Mutating a minibinder against a PadR domain

The target is the transcription regulator PadR N-terminal domain-containing protein.

Target sequence: MNIQFKKGVLNLCVLVLLDQKDRYGYELVQKISDQILISEGSVYPLLRRLTKEGYFTTYLQESTEGPSRKYYKLTDLGRTYLQEQLNEWKSFTNGVNTLIEESVKDDGTTISK

Starting binder sequence: GLSREEKLKRAFDLAAEQAESEDDIIDLAVDYAEKADADFESDEEAEEFFARQFDEYLREVLQ

Folding the sequences together gives this model.
């Protein structure tokens, strides 16, 4: 899979998961890796960049039972960005699926010699 | 002397050793790299470097 395509998908995955609730970085790595093969190391620089761009804020949650964890939270700007990414994803996947269906349907009728 | 890439690698390794949370490693590594007169030429280069280093780090931790 192309590295730029994987990065675009990873953006969406992180945004979707944070829309559900605030999460810490390794929790995001685990949840995404449960569903798709990714560069797990790419999650942390992505979180840093999207936070710097204003899509997330962070807070530290102290724990007496383990290490302190940095939680990420969507901002209002982040929710707007998520909607844009979802709309683009839906348009992209619908277009690809249409082409795939046309190819399967035309396989026996588009025999070009 | 150490090359720029060798300085950046050492900065990451030291940051990974010193950070209390994986989420803090990049900022700490950037700080260490700056003190060693090593810096990234672009945000894109930095992200690619950290993704590679984190992949290796996580692989070792997840053993």
């Amino acid at each position: 899979m192309n590295i730029q395509f994987k990065k675009g998908v990873l953006n969406l995955c992180v945004l979707v998961l944070l829309d559900q609730k605030d999460r810490y970085g390794y929790e995001l790595v685990q949840k995404i890796s449960d569903q798709i093969l990714i560069s797990e190391g790419s999650v942390y620089p992505l979180l840093r960049r999207l936070t710097k761009e204003g899509y997330f804020t962070t807070y530290l949650q102290e724990s007496t039972e383990g290490p302190s964890r940095k939680y990420y939270k969507l901002t209002d700007l982040g929710r707007t960005y998520l909607q844009e990414q979802l709309n683009e994803w839906k348009s992209f996947t619908n277009g690809v699926n249409t082409l795939i269906e046309e190819s399967v349907k035309d396989d026996g009728t588009t025999i070009s010699k | 002397g150490l090359s720029r890439e060798e300085k950046l690698k050492r900065a990451f390794d030291l940051a990974a050793e010193q950070a209390e949370s994986e989420d803090d490693i990049i900022d700490l590594a950037v700080d260490y790299a700056e003190k060693a007169d090593a810096d990234f030429e672009s945000d894109e280069e930095a992200e690619e470097f950290f993704a590679r280093q984190f992949d290796e780090y996580l692989r070792e931790v997840l053993q």

All structures and effects described here are model predictions, untested by experiment.

Binder D27, in helix 2, forms a salt bridge with target R48. Does D27N weaken or strengthen binding?

Prediction: It weakens binding greatly, leaving no reliable pose. Asparagine keeps the size but loses the charge, which suggests that the pairing with R48 matters. The starting design stays.

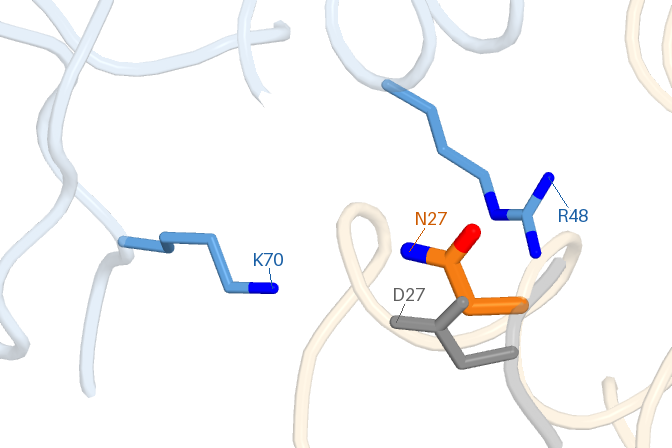
D27N overlaid on the earlier pose near target R48 and K70, with the old side chain gray, the new one orange and target residues blue. Dashes in these pictures mark polar contacts in a single prediction; a bond that most other predictions lack is treated as absent in the text.

In binder helix 3, E47 forms a salt bridge with target R49, while L58 rests against target Y26 and E40. Is binding up, down or flat after E47K with L58A?

Prediction: Far down, with no dependable placement. Lysine may repel R49 and alanine may leave a gap, but their effects cannot be separated.

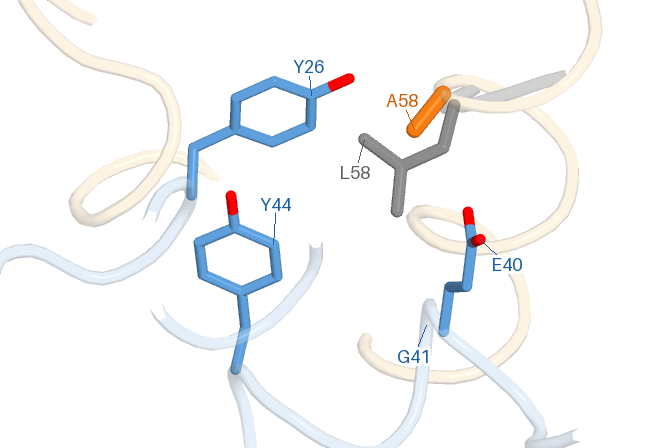
L58A overlaid on the earlier pose near target Y26, E40, G41 and Y44.

Binder D23, in helix 2, touches the target's strand residues K70 and Y72 and hydrogen-bonds to Y72. What is the outcome of D23I plus E47D, which shortens the acid facing target R49?

Prediction: A large reduction in binding, and an uncertain pose. Isoleucine cannot keep the hydrogen bond, and aspartate may fall short of R49; either could be responsible.

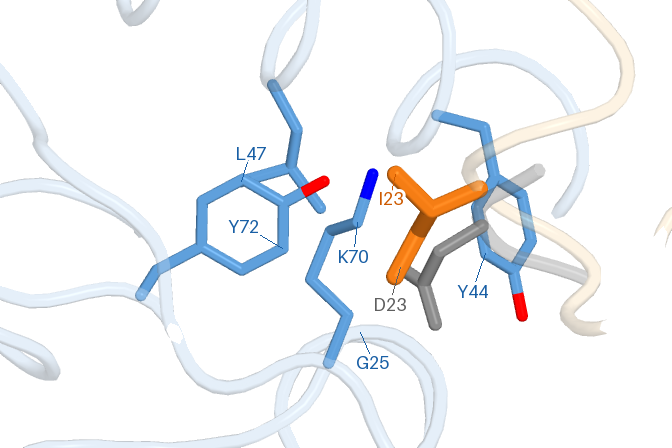
D23I beside target Y44, K70 and Y72.

Binder D55, in helix 3, hydrogen-bonds to target S39 and the backbone of E40 and G41. Could D55R give a tighter hold?

Prediction: No, a much looser hold, without a credible pose. Aspartate probably accepts hydrogen bonds from backbone amides at the start of a target helix, a role that long, positive arginine cannot fill.

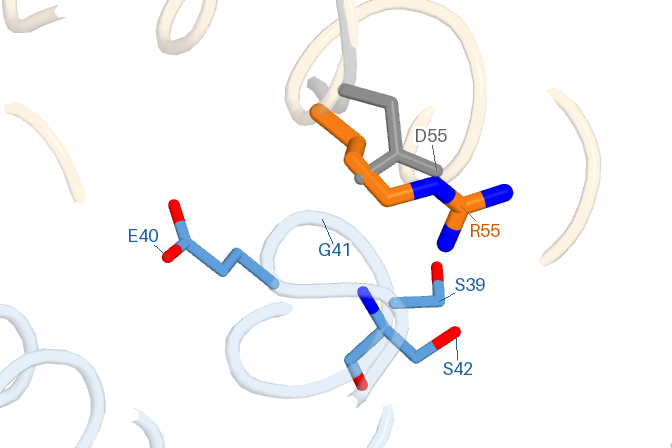
D55R overlaid on the earlier pose near target S39 to S42.

In binder helix 3, A51 sits against target S42, and L58 against target Y26 and E40. Is the effect of A51D with L58H on affinity positive, negative or null?

Prediction: Strongly negative, and the complex is unresolved. Both mutations put polar groups where nonpolar ones packed, so either may be costly to bury.

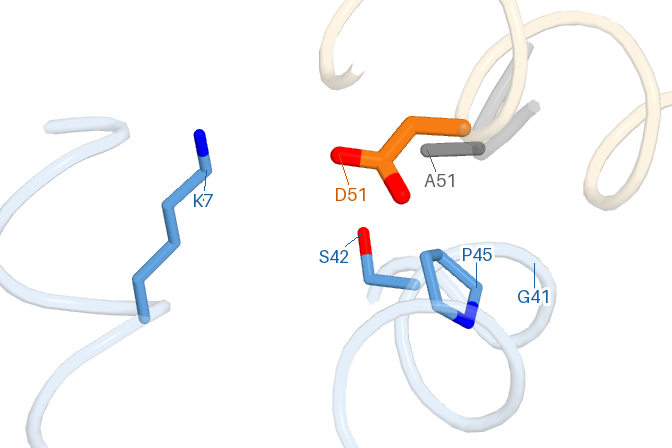
A51D overlaid on the earlier pose near target G41, S42 and P45.

Binder I26, in helix 2, nestles against target Y44, P45 and R48, while binder A51 meets target S42. Does the I26W, A51P mutant lose affinity?

Prediction: Yes, much affinity is lost, and no convincing pose emerges. Tryptophan may crowd its site, proline may distort helix 3, or both.

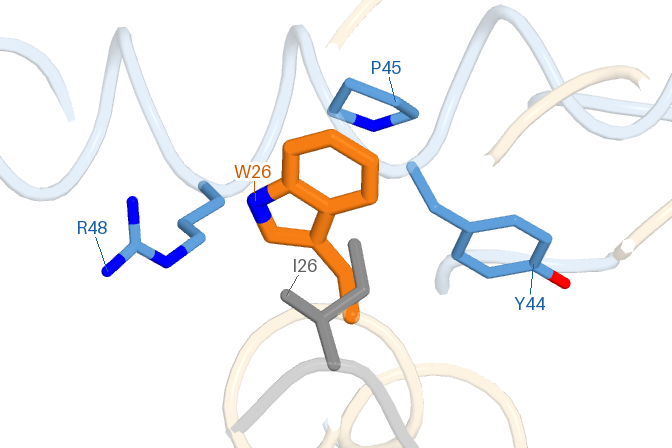
I26W beside target Y44, P45 and R48.

Binder F50, in helix 3, only grazes target G41 and P45, whereas binder D23 contacts target K70 and Y72. Does D23Y with F50Y weaken or strengthen binding?

Prediction: It weakens binding sharply, leaving the placement in doubt. A bulky ring may not fit where aspartate bonded to Y72, though the added hydroxyl at position 50 could also contribute.

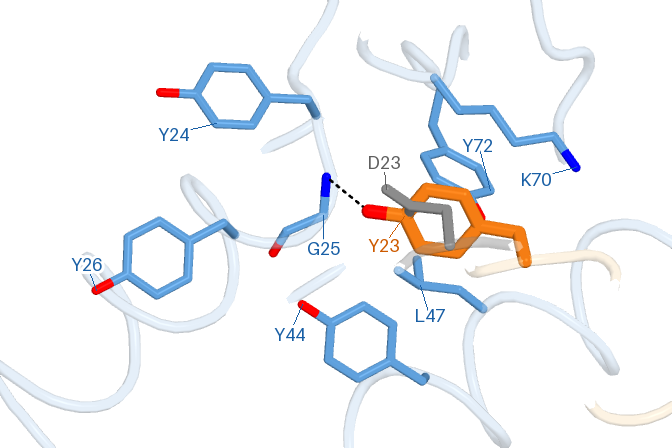
D23Y beside target Y26, Y44, K70 and Y72.

Binder E22, in helix 2, touches and hydrogen-bonds to target Y44, and binder L58 lies against target Y26 and E40. Is binding up, down or flat after E22W with L58F?

Prediction: Up. W22 gives up the hydrogen bond but packs against both target tyrosines, Y26 and Y44. F58 keeps leucine's contacts and also reaches target G41 and Y44. The rings probably cover this aromatic patch more fully, though neither alone can be credited. This becomes the best design so far, and both mutations carry forward.

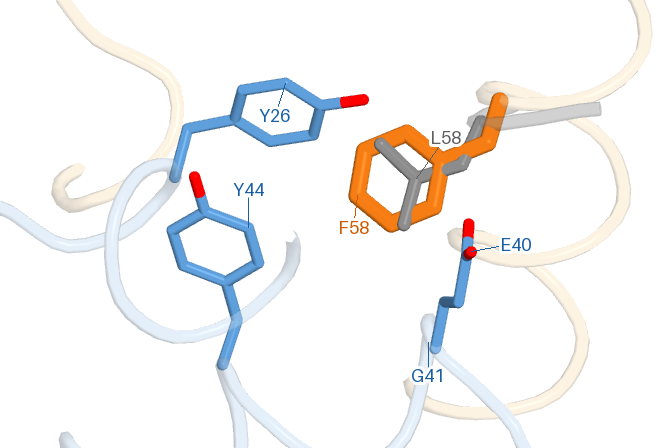
L58F beside target Y26, E40, G41 and Y44.

Binder E47 now touches target P45 as well as pairing with R49. What is the binding outcome of E47I?

Prediction: A steep reduction, with no trustworthy pose. Isoleucine offers a nonpolar surface but no charge, so losing the salt bridge is the likely cause.

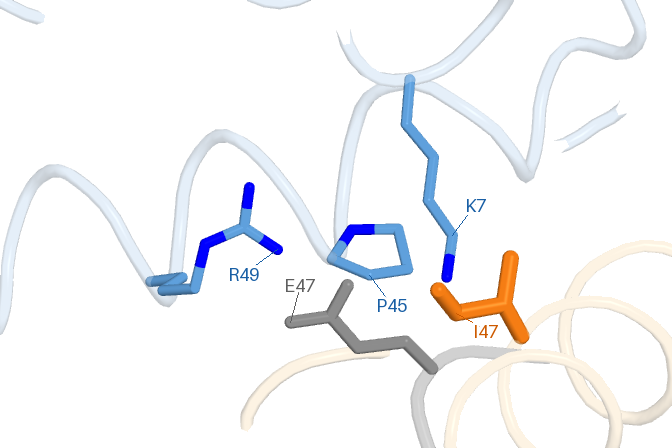
E47I beside target K7, P45 and R49.

Binder F54, in helix 3, lies against target G41 and Y44, and binder L62, in the terminal loop, touches target Y26. Could F54W with L62K give a tighter hold?

Prediction: No, a far looser hold, and the binder has no clear position. Tryptophan may be too large, or lysine may cover Y26 less well than leucine.

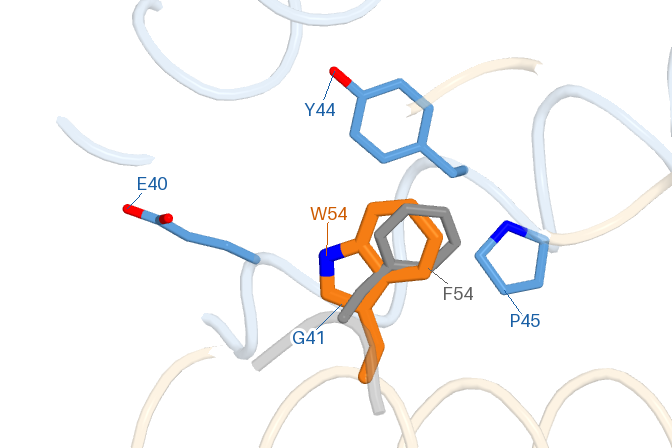
F54W beside target G41, Y44 and P45.

E47R replaces the binder glutamate that meets target P45 and R49. Is its effect on affinity positive, negative or null?

Prediction: Heavily negative, without a reliable complex. Arginine sets positive charge against positive charge. Since neutral isoleucine also fares badly, the missing acid may be explanation enough.

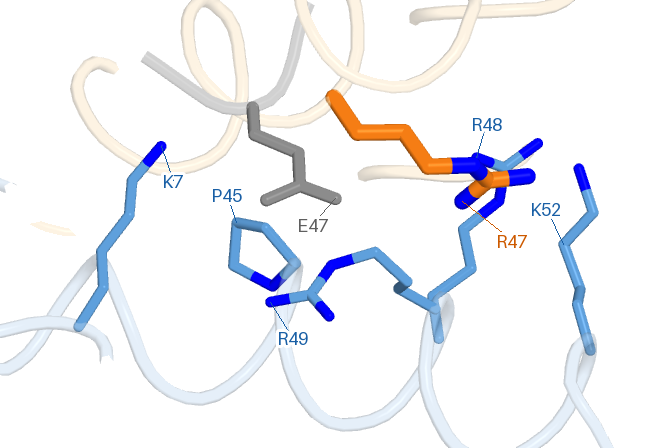
E47R overlaid on the earlier pose near target P45, R48, R49 and K52.

Binder D24, in helix 2, forms a salt bridge with target K70, and binder F58 covers target Y26, E40, G41 and Y44. Does the D24Y, F58A mutant lose affinity?

Prediction: Yes, a great deal, and its pose is uncertain. A charge pair and a broad packing surface disappear together, so each one's cost is unknown.

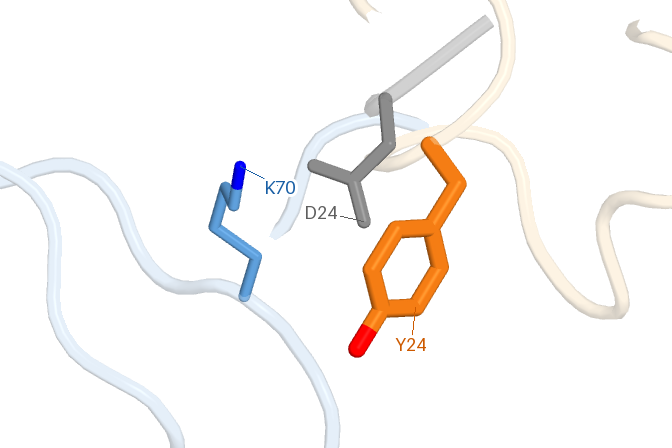
D24Y overlaid on the earlier pose near target K70.

Binder D23 now touches target Y44 alongside K70 and Y72, and binder D55 bonds to target S39, E40 and G41. Does D23E with D55I weaken or strengthen binding?

Prediction: It weakens binding severely, with no settled placement. Isoleucine cannot make aspartate's side-chain hydrogen bonds, which may suffice as a reason. Whether the longer acid at position 23 is tolerated remains open.

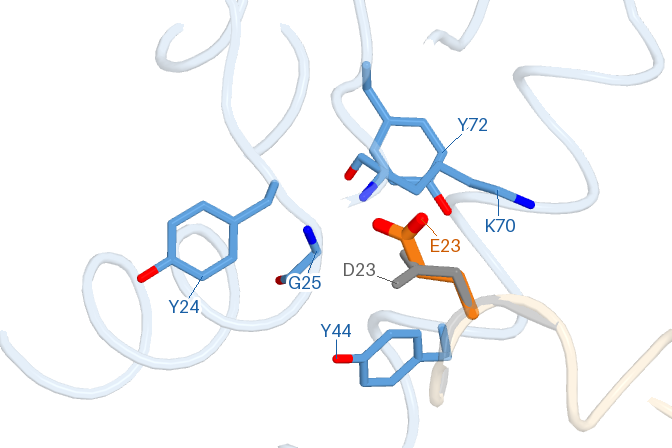
D23E overlaid on the earlier pose near target Y44, K70 and Y72.

Binder F54 presses its ring against target G41 and Y44. Is binding up, down or flat after F54L?

Prediction: Up. L54 touches the same residues, and binder D55 now packs against target S39 as well as bonding to it. The smaller, still nonpolar side chain may let helix 3 seat more snugly. F54L joins E22W and L58F in the best design so far.

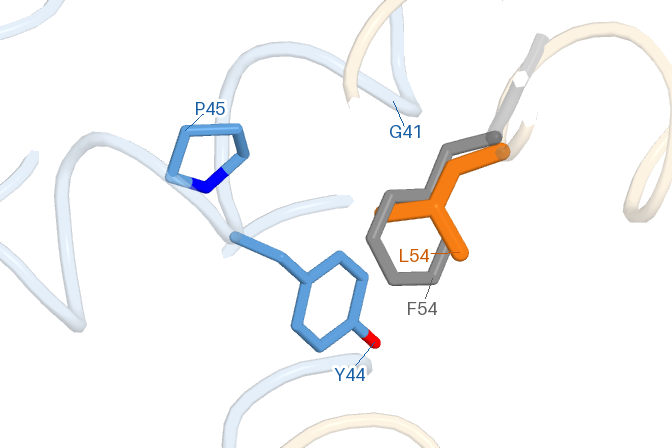
F54L beside target G41, Y44 and P45.

Binder W22 covers target Y26 and Y44, while binder F58 now meets target E40, G41 and Y44. What is the binding outcome of W22F with F58V?

Prediction: A large reduction, and no convincing pose. Both side chains stay nonpolar but shrink, perhaps leaving the tyrosine patch underfilled. Either mutation could dominate.

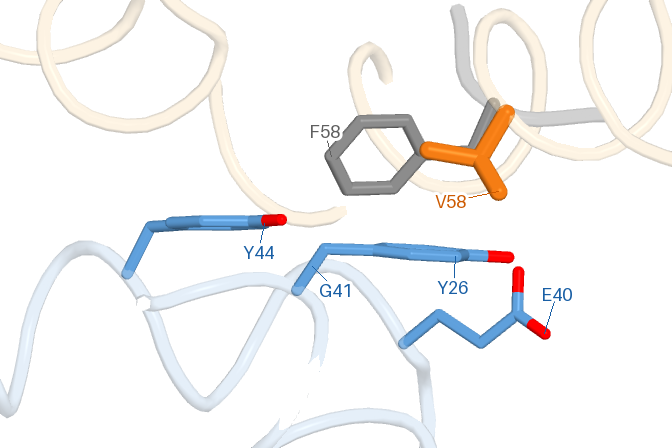
F58V beside target Y26, E40, G41 and Y44.

Binder E20, in a loop, makes a backbone-to-backbone hydrogen bond with target S68, and binder D55 engages target S39, E40 and G41. Could E20R with D55N give a tighter hold?

Prediction: No, a much looser hold, with the placement unresolved. Asparagine is a weaker hydrogen-bond acceptor than aspartate. Arginine could keep a backbone bond, but its reversed charge may also matter.

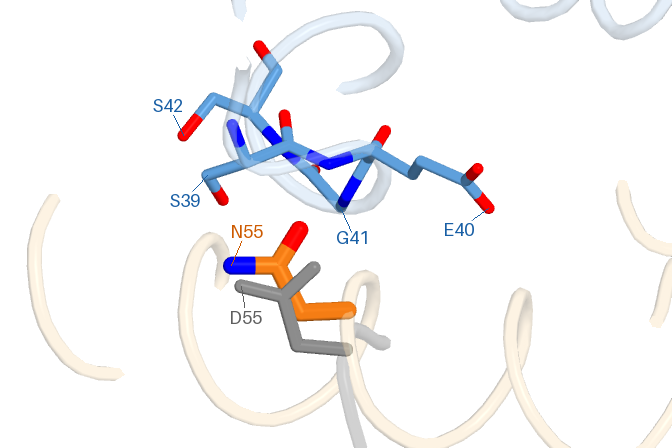
D55N overlaid on the earlier pose near target S39 to S42.

Binder I26 fits against target Y44, P45 and R48. Is the effect of I26E on affinity positive, negative or null?

Prediction: Strongly negative, with no dependable pose. Although R48 is close, the site seems to need compact nonpolar packing, and burying glutamate against tyrosine and proline is probably costly.

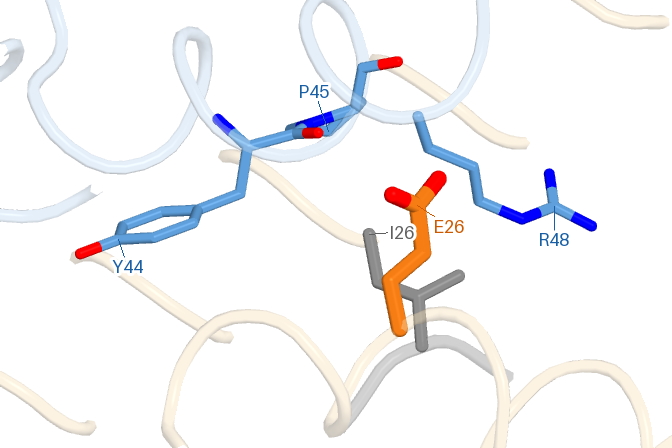
I26E beside target Y44, P45 and R48.

Binder F50 brushes target G41 and P45, and binder L54 rests on target G41 and Y44. Does the F50E, L54E mutant lose affinity?

Prediction: Yes, the loss is large and the complex doubtful. Acids on neighboring helical turns replace nonpolar side chains, which could disrupt the interface or the binder's own fold.

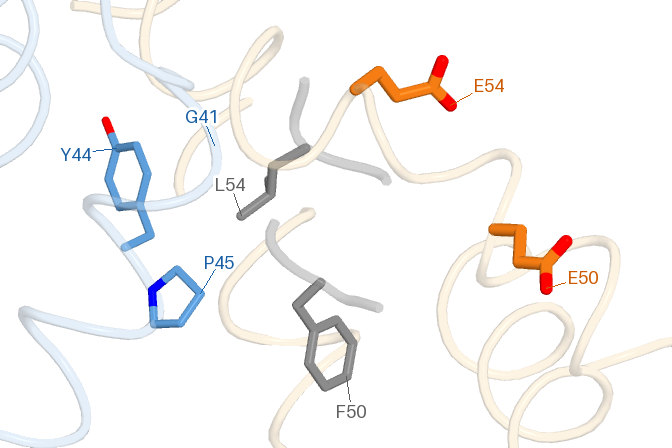
L54E and F50E overlaid on the earlier pose near target G41, Y44 and P45.

Binder D55 touches target S39 and hydrogen-bonds to it and to the E40 and G41 backbone. Does D55H weaken or strengthen binding?

Prediction: It weakens binding greatly, leaving no credible pose. Histidine is bulkier and lacks the negative charge. Every replacement tried here removes the carboxylate, which the site appears to need.

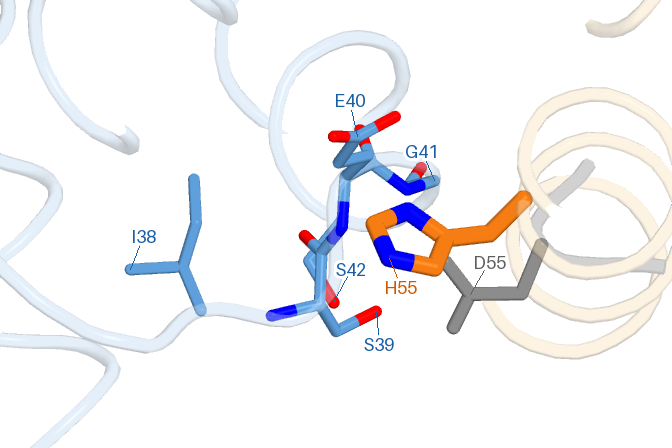
D55H overlaid on the earlier pose near target I38 to S42.

The best design overall carries E22W, F54L and L58F. It is predicted to bind far better than the starting design, with a confidently modelled interface.

Final binder sequence: GLSREEKLKRAFDLAAEQAESWDDIIDLAVDYAEKADADFESDEEAEEFFARQLDEYFREVLQ

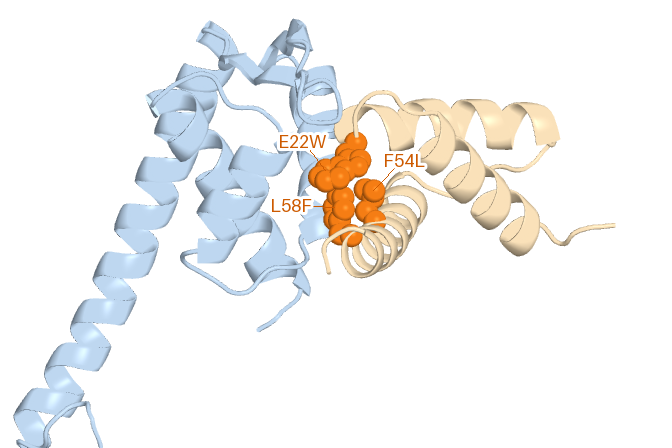
The final complex, with the target pale blue, the binder pale orange and side chains that differ from the start as orange spheres.

For this target, the predictions favor nonpolar packing around its Y26, G41, Y44 and P45. On the binder, that means large aromatics at 22 and 58, supported as a pair, isoleucine at 26, and leucine rather than phenylalanine at 54. Binder A51 and L62 add contacts with target S42 and Y26, though neither is tested alone.

They also favor acids around that patch: binder D27 for target R48, E47 for target R49, and D55 for target S39 and the E40 and G41 backbone. Single mutations support each of these. Binder D23 and D24, facing target Y72 and K70, are sensible to keep, but the evidence comes only from double mutants.

The predictions argue against neutralizing or reversing those acids and against putting an acid at 26. Less certainly, they discourage shrinking the rings at 22 and 58, placing tryptophan at 26 or 54, and introducing charge or proline where helix 3 packs against the target.